The target is a HicB family antitoxin from a type II toxin-antitoxin system of Sutterellaceae.

Its sequence is: MTNELNYKGYKGSSEYSEEDGVWFGKILYIKDLIMYEAEEQEGLYDSFKQAVDEYFEDCKRRGCEPDKPCSGTFNVRVGADMHLELALLAIRKRTSMNEVVKQACAAALRADKKTKEVSFGAGGSATWVSDGFRPEGVLCS

Our starting minibinder is: MRRFPGRLRNEDGDTEPATITIERLSPGIYRMRVVNENGPVTDPDPSVLRAMYKAVLAEIEAEQ

Modelled complex:
């Protein structure tokens, strides 16, 4: 839905911070958190491209393979019996096997998220401290 | 690379231990990690990630 930046198979977000007067984003759909910024919207794409290249160099320095972005498509082996059962379930529900599997995955994620959700609401509901518990929204001084 | 042990607040208002690591790859380009006892914390929205970065950056600059 959101227009995403694209470079070397990676995607990136684009947002504006009125507080800081800068454009910023992160590399999307990978487990690593890589952030980039630019003072003007026109420069953000260049910052994104540099972030991808720097990410590759960082992974090389750490002796790691760069994450490949999640595409939304993946292969699983479920065994022949379960495969048939899913196909028959799709027929009974008058839908596709793809939709049946998507709904099952969504249900699994909902169950896990309820027990471990960490809120990062607007304005910073996430709080970190250098050596202990601190009030919300304030950094250690 | 800097490591910041700390705590994150969940939706219920409870806190849990977490470690935030930050490394500047280039000016304006940073790699971060936020991990708790169960592994990496989920993929935070960019605005939340930026808020965490700004908080840590201010601490790093104050040490110079």
């Amino acid at each position: 839905m959101t227009n995403e930046l694209n470079y070397k198979g990676y995607k990136g977000s684009s947002e504006y911070s009125e507080e800081d007067g800068v454009w910023f984003g992160k590399i999307l759909y990978i487990k690593d958190l890589i952030m980039y910024e630019a003072e003007e919207q026109e420069g953000l794409y260049d910052s994104f491209k540099q972030a991808v290249d720097e990410y590759f160099e960082d992974c090389k320095r750490r002796g790691c393979e760069p994450d490949k972005p999640c595409s939304g498509t993946f292969n699983v082996r479920v065994g022949a019996d379960m495969h048939l059962e899913l196909a028959l379930l799709a027929i009974r529900k008058r839908t596709s096997m793809n939709e049946v599997v998507k709904q099952a995955c969504a249900a699994a994620l909902r169950a896990d998220k309820k027990t471990k959700e960490v809120s990062f609401g607007a304005g910073g509901s996430a709080t970190w401290v250098s050596d202990g518990f601190r009030p919300e929204g304030v950094l250690c001084s | 690379m800097r490591r910041f042990p700390g705590r994150l607040r969940n939706e219920d208002g409870d806190t849990e231990p977490a470690t935030i690591t930050i490394e500047r790859l280039s000016p304006g380009i940073y790699r971060m990690r936020v991990v708790n006892e169960n592994g990496p914390v989920t993929d935070p929205d960019p605005s939340v990630l930026r808020a965490m970065y700004k908080a840590v950056l201010a601490e790093i600059e104050a040490e110079q």

Every structure and outcome here reflects how a prediction model sees the interface, and none is a laboratory measurement.

We begin with E59L, in the binder's helix, and it is expected to reduce affinity. Glu59 rests against the target's Trp128, whereas the leucine finds no lasting partner. The binder shifts, and its Val56 and Met52 come away from the target's Trp128 and Phe120, respectively. A greasier side chain near a tryptophan evidently need not pack better. The starting design remains the reference, the best design so far, on which each step builds and against which it is judged.

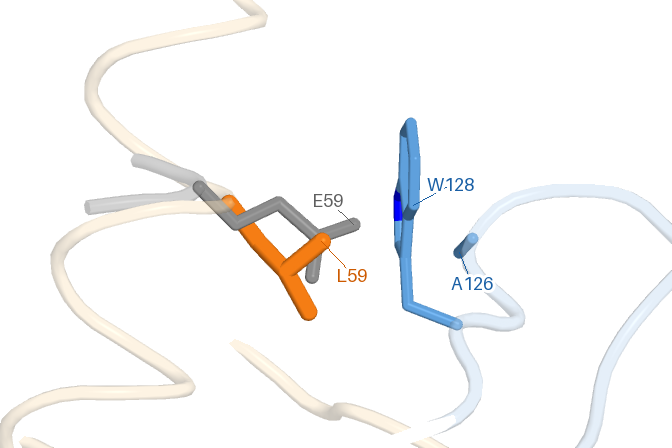
E59L near target Ala126 and Trp128, with the old binder laid onto the new pose, the old side chain in gray, the new in orange and target residues in blue. Only one of the repeated predictions is pictured each time, with dashes for its possible hydrogen bonds; the text counts only contacts that most of the models share.

The next step pairs D43Y, in a loop, with K54Q, in the helix. The modelled interface deteriorates sharply. In the reference, Asp43 forms a salt bridge with the target's Lys26, and Lys54 pairs with the target's Glu19 and Asp20. Both substitutions remove a charge, and the binder can no longer be placed reliably. Lost attraction is a plausible cause, though we cannot divide the blame.

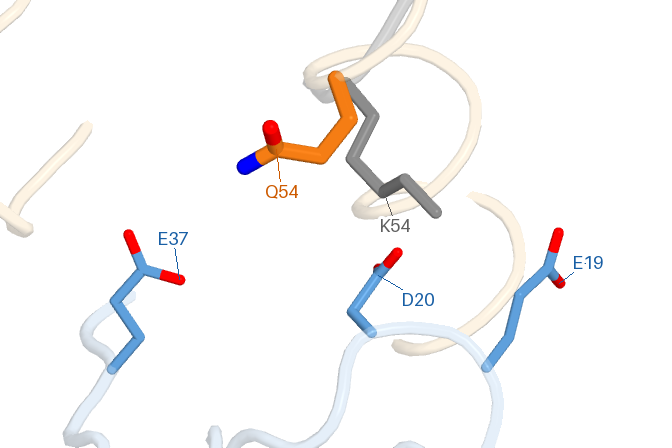
K54Q with target Glu19, Asp20 and Glu37.

Now take K54Y and A55L, neighbours in the helix. Together they are expected to hurt badly. Tyrosine cannot offer lysine's positive charge to the target's Glu19 and Asp20, and leucine needs more room than the alanine lying against the target's Trp128. Either might matter, but the variant's position is too uncertain for us to read new contacts.

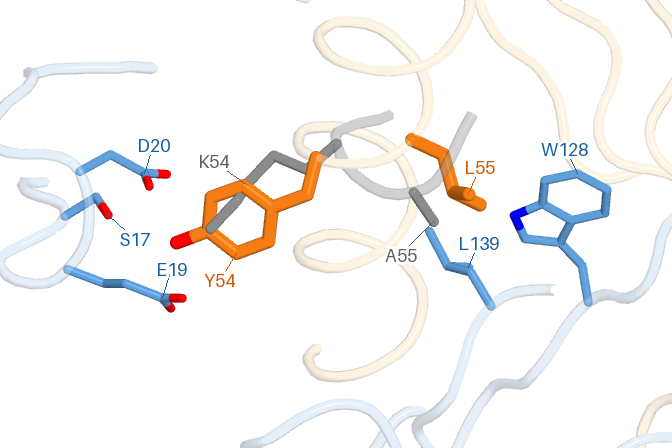
K54Y and A55L laid onto the earlier pose, with target Ser17, Glu19, Asp20, Trp128 and Leu139.

With R7Q in the binder's first strand and I29N in its third, predicted affinity falls steeply. Arg7 only grazes the target around Trp128, while Ile29 nestles against Gln50, Ala51 and Glu54 of a target helix. No dependable binding arrangement emerges for the variant. Putting polar asparagine into that packed site looks the likelier culprit, although the pair does not isolate it.

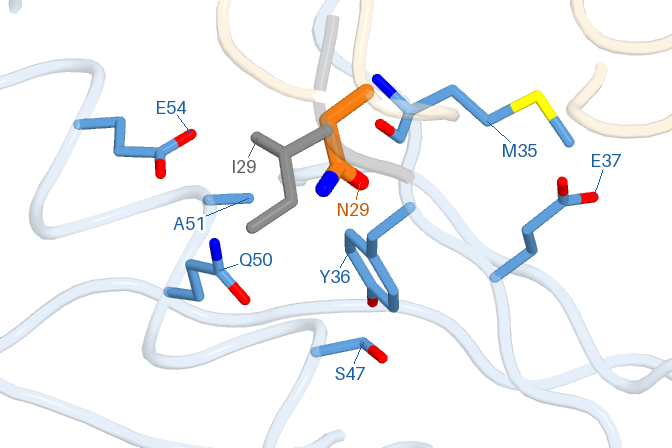
I29N among target Met35, Tyr36, Glu37, Ser47, Gln50, Ala51 and Glu54.

Next comes F4K, in the first strand, and the modelled interface improves. Phe4 just brushes the target's Trp128, and the lysine holds no steady contact. As the binder moves, its Arg31 gains a salt bridge to the target's Asp32 and stops packing against Asp58, while its Ala55 and Val56 leave Trp128. These contacts do not clearly explain the gain. F4K is carried into the new reference.

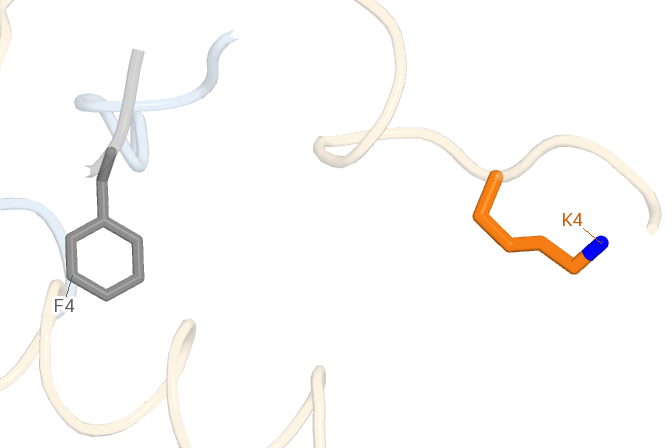
F4K, with the old binder laid onto the new pose and no target residue near enough to draw.

We then combine P5F, in the first strand, with P44L, in the loop before the helix. This step is expected to enhance affinity. Pro5 has no regular partner, but phenylalanine reaches lightly toward the target's Arg134, Pro135 and Glu136. Leu44 keeps the backbone hydrogen bond to the target's Lys26 and gives up proline's packing against Leu33, which the binder's Met32 now touches. The binder's Arg31 and Asp43 lose their salt bridges to Asp32 and Lys26, so those pairings seem dispensable. Removing a proline may suit the strand, but neither substitution can claim the credit alone. Both join the reference.

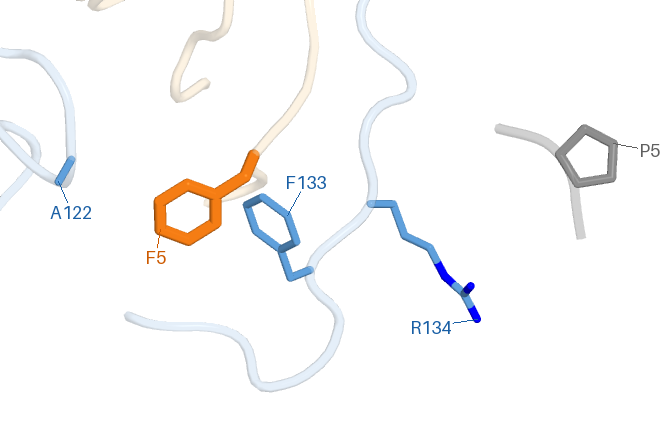
P5F near target Ala122, Phe133 and Arg134, with the old binder laid onto the new pose.

Back in the helix, R50N with M52K is expected to reduce affinity greatly. Arg50 lies against the target's Phe24 and bridges to its Asp20 and Glu37, while Met52 has no stable contact in this reference. The variant has no trustworthy placement. Asparagine is short and neutral, so it probably cannot do arginine's job, though the new charge at position 52 may contribute.

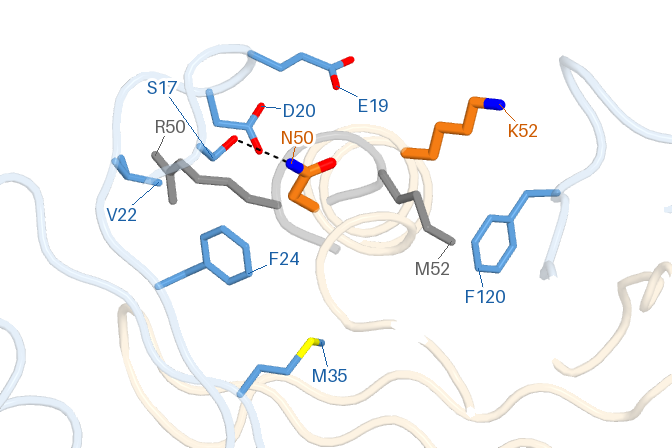
R50N and M52K with target Glu19, Asp20, Val22, Phe24, Met35 and Phe120.

R3Y and G6S, both in the first strand, leave predicted affinity about where it is. Neither original residue engages the target steadily. After a shift, Tyr3 skims the target's Thr127, Trp128 and Val129, and Ser6 makes a backbone hydrogen bond with its Ser125. The added contacts bring no clear benefit, and we keep the reference.

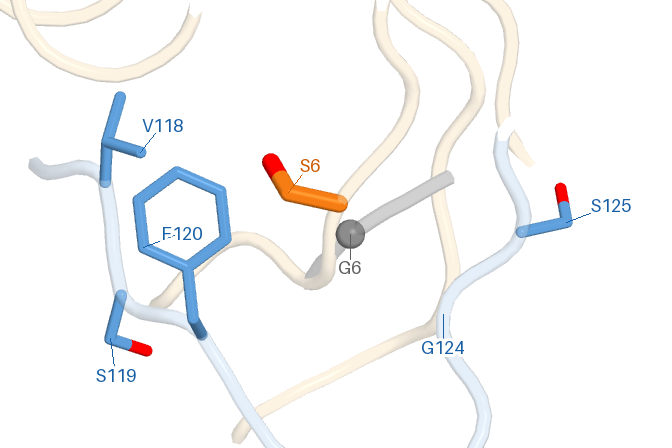
G6S near target Val118, Ser119, Phe120, Gly124 and Ser125, with the old binder laid onto the new pose.

When I29Y in the third strand accompanies L49A in the helix, the modelled interface deteriorates markedly. Tyr29 still meets the target's Gln50 and Ala51, and adds Glu54. Ala49 still touches the target's Leu33 and Met35, but the binder shifts and its Pro46 leaves Phe24. Similar partners can conceal a poorer fit: alanine may cover the hydrophobic patch too thinly, or tyrosine may be too bulky. Neither is kept.

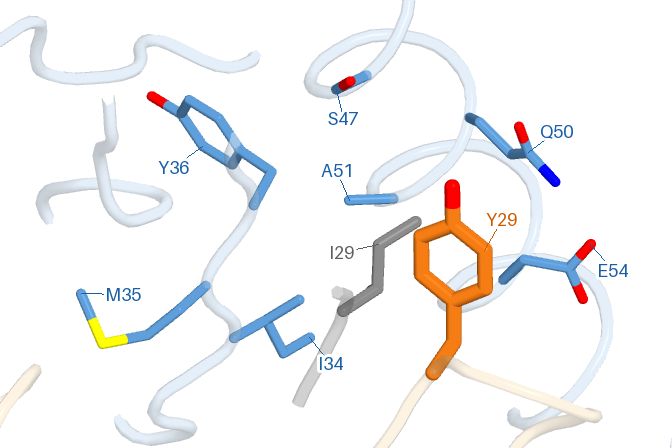
I29Y among target Ile34, Met35, Tyr36, Ser47, Gln50, Ala51 and Glu54.

At the start of the helix we try P46G with V48I, a pair that is expected to hurt. Pro46 sits against the target's Glu15, Phe24 and Lys26, whereas glycine makes only glancing contacts there. Ile48 just reaches the target's Ala126, where valine had no steady partner. Losing proline's ring plausibly costs both packing and rigidity, although the two substitutions are not separated. The reference stands.

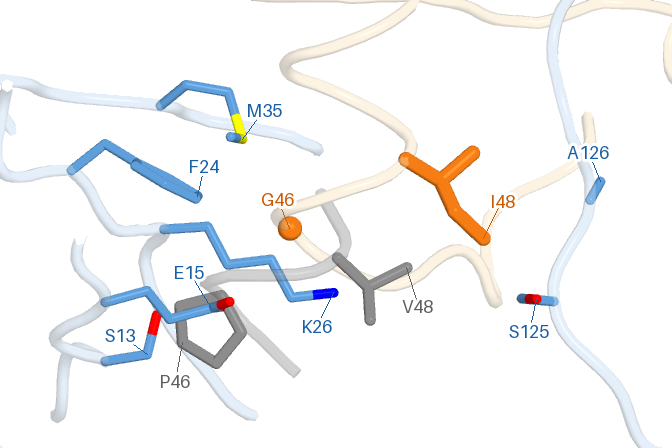
P46G and V48I with target Glu15, Phe24, Lys26, Met35, Ser125 and Ala126.

The following step makes M32Y in the third strand and G39I in a loop, and predicted affinity drops a long way. Like methionine, Tyr32 hydrogen bonds to the backbone of the target's Leu33 and packs against Leu33 and Met35. Ile39 gains a contact with the target's Ala126, and salt bridges appear elsewhere as the binder moves. The contacts do not account for the loss. Strain from the rigid ring or from replacing a loop glycine is possible, and we discard both.

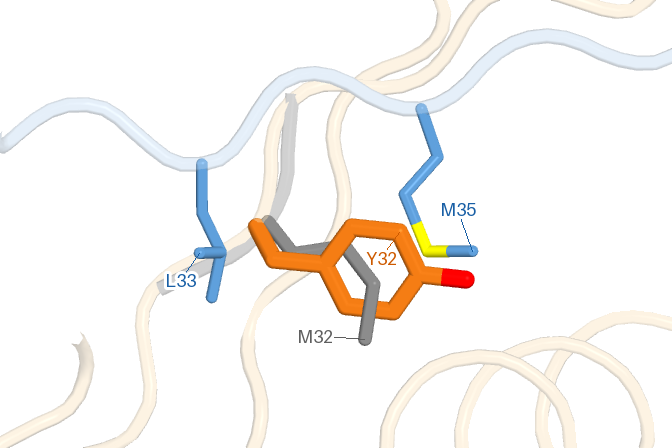
M32Y beside target Leu33 and Met35, with the old binder laid onto the new pose.

R9I, in the first strand, is expected to make little difference. Arg9 has no consistent partner, while isoleucine leans on the target's Val129 and forms a backbone hydrogen bond with Thr127. A branched hydrophobic residue suits a strand, yet this extra pairing earns no clear advantage, so Arg9 stays.

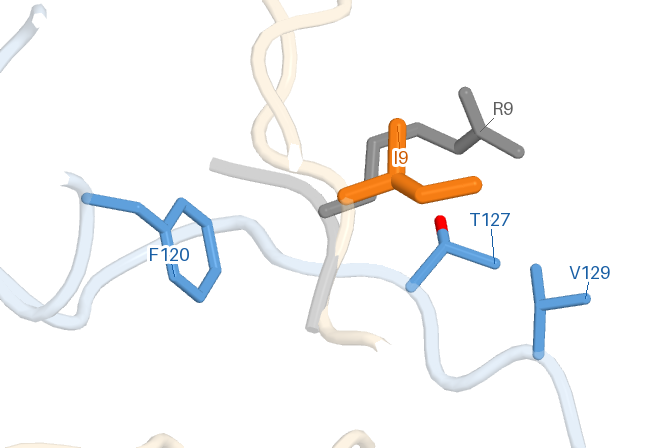
R9I near target Phe120, Thr127 and Val129, with the old binder laid onto the new pose.

Now consider E23D, in the second strand, with R50I, in the helix. They are expected to hurt severely. Asp23, like the glutamate before it, remains close to the target's similarly charged Asp58. Ile50 keeps contact with the target's Phe24 but loses the salt bridges to Asp20 and Glu37. Alongside the step containing R50N, this suggests that position 50 needs charge as well as packing, though both steps include another substitution. The reference is unchanged.

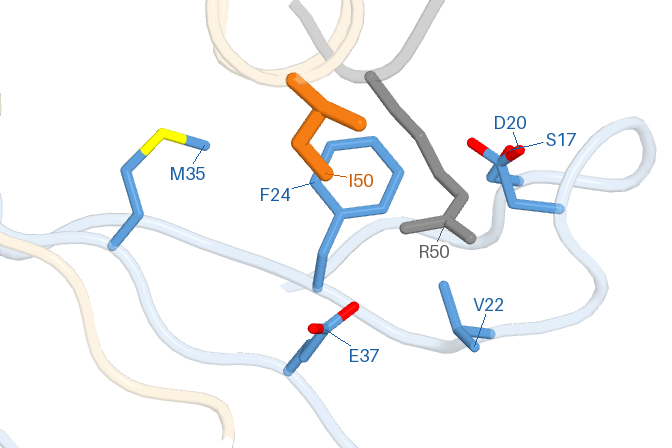
R50I with target Ser17, Asp20, Val22, Phe24, Met35 and Glu37.

With R31I, in the third strand, the modelled interface holds roughly level. Arg31 packs against the target's Ile34 and Arg62 and forms a salt bridge with Asp58, and of these isoleucine retains only Ile34. Losing the attraction to Asp58 may be offset by relieving the repulsion from Arg62, a reminder to judge a salt bridge together with its neighbours. We stay with Arg31.

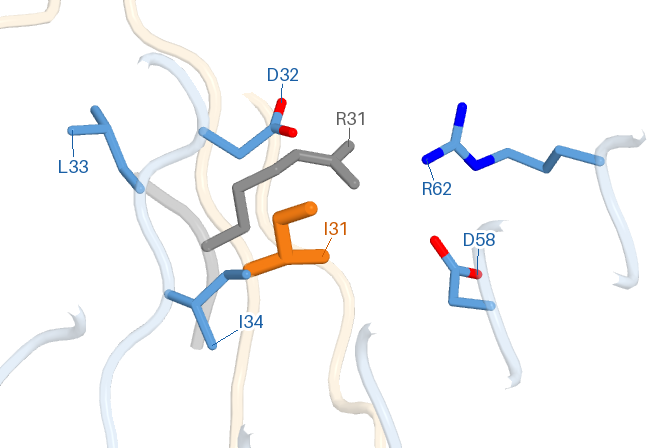
R31I with target Asp32, Leu33, Ile34, Asp58 and Arg62.

Two substitutions in the second strand, A18V and R24Q, are together expected to help. Ala18 has no lasting contact, and valine lightly touches the target's Trp128. Position 24 has no steady partner before or after. The binder shifts so that its Ala55 again rests on Trp128. Valine's preference for strands might firm up the fold, but the contacts explain little and either substitution could be responsible. Both enter the reference.

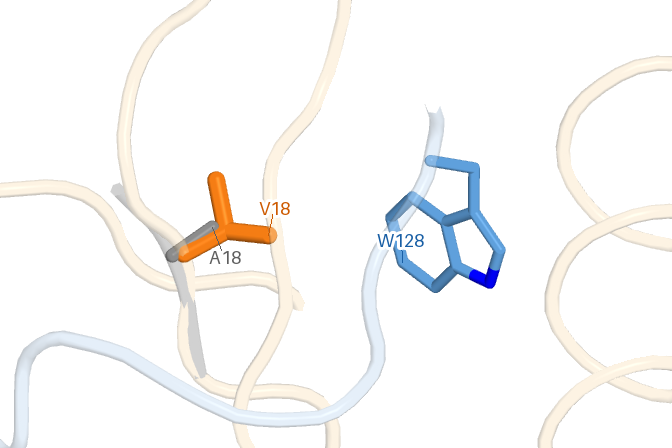
A18V beside target Trp128, with the old binder laid onto the new pose.

From there, I20W in the second strand and E59R in the helix leave predicted affinity essentially unchanged. Ile20 packs against the target's Trp128 and Glu59 hydrogen bonds to its Ser130, and neither replacement keeps a steady contact. The binder's Ala51 meets Trp128 instead, which may compensate. This part of the interface seems able to rearrange, but we carry neither substitution forward.

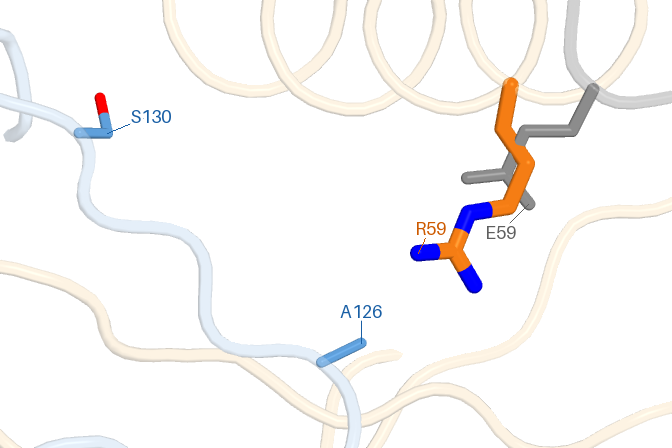
E59R with target Ala126 and Ser130.

E11D shortens an acidic side chain in a binder loop, and it is expected neither to help nor to hurt. Neither residue contacts the target consistently, and the charge is preserved, so there is little to disturb. The reference keeps Glu11.

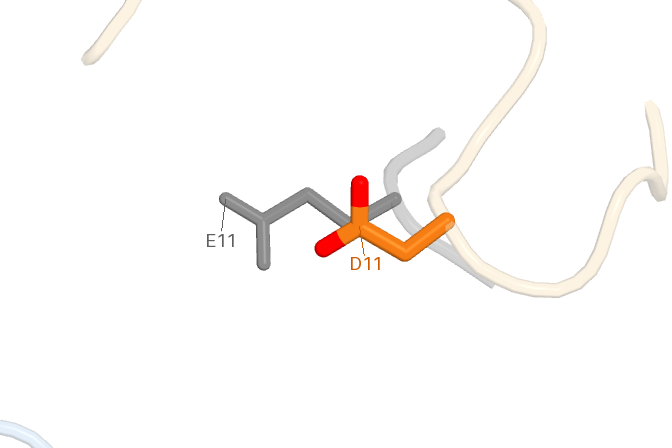
E11D, with the old binder laid onto the new pose and no target residue within drawing distance.

Where loop meets helix, we make L44F and P46L, and the modelled interface deteriorates. Phe44 preserves the backbone hydrogen bond to the target's Lys26. Leu46 still touches the target's Phe24 and Lys26 but trades Glu15 for Gly25, and the binder's Ile20 and Ala55 lose Trp128. Larger side chains here may push the binder into a poorer position. As with P46G, a preference for proline is plausible but not isolated, and we retain the reference.

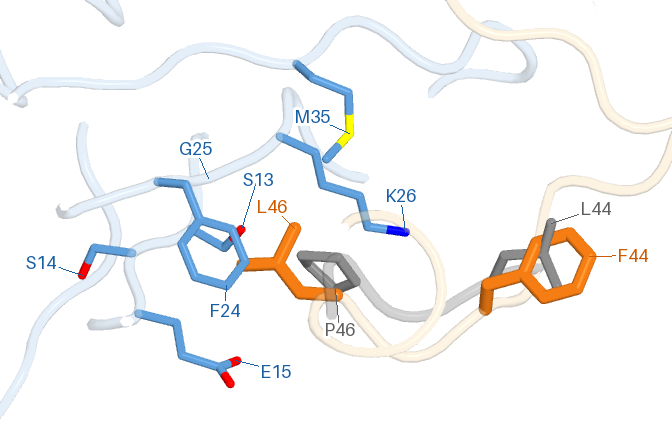
P46L and L44F with target Ser13, Ser14, Glu15, Phe24, Gly25, Lys26 and Met35.

K54E, in the helix, is expected to reduce affinity drastically. Lysine's salt bridges to the target's Glu19 and Asp20 vanish, and the glutamate faces like charges on Asp20 and Glu37. The binder shifts, and its Ala55 leaves Trp128. This substitution comes alone, so we can assign the loss to position 54. A need for positive charge there also fits the steps containing K54Q and K54Y. Lys54 stays.

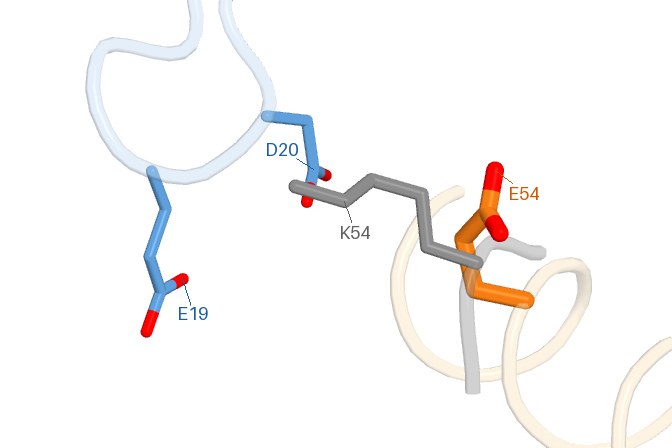
K54E with target Glu19 and Asp20.

The best design overall therefore carries F4K, P5F, A18V, R24Q and P44L. Its interface is modelled with confidence and is predicted to be far better than the starting one.

Its sequence is: MRRKFGRLRNEDGDTEPVTITIEQLSPGIYRMRVVNENGPVTDLDPSVLRAMYKAVLAEIEAEQ

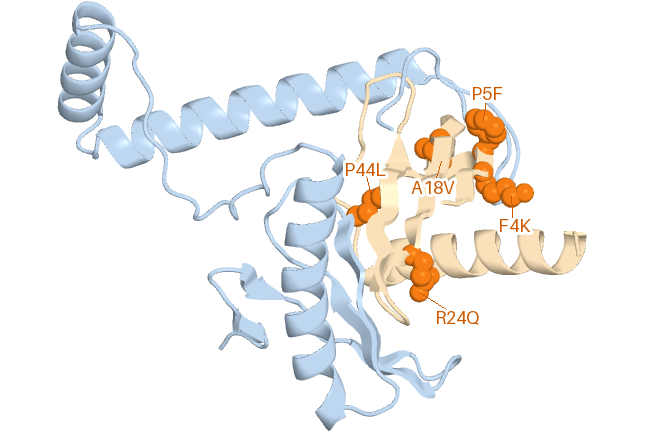
The whole final complex, with the target in pale blue, the binder in pale orange and the side chains that differ from the start as orange spheres.

So what does this target want? The predictions favor positive side chains on the binder's helix, facing the target's acidic Glu19, Asp20 and Glu37. The evidence is cleanest for Lys54, and paired substitutions point the same way for Arg50, which also covers the target's Phe24.

The favored design also pairs its backbone at Gly28, Tyr30 and Met32 with the target's strand at Glu37, Met35 and Leu33. Around that pairing, the predictions appear to prefer well-fitting nonpolar side chains: Ile29 against the target helix, Met32 and Leu49 over Leu33 and Met35, and compact Pro46 against Phe24. Each of those preferences is inferred from paired substitutions. The binder's Phe5, Ile20, Met52 and Ala55 add packing along the target's stretch from Trp128 to Pro135, although contacts there rearrange readily and extra ones need not raise predicted affinity.

Above all, the predictions argue against removing or reversing the charges at binder positions 50 and 54, and they suggest caution in changing size or polarity at 29, 32, 46 and 49. The predicted gains come from steps that leave those residues alone and adjust the positions around them.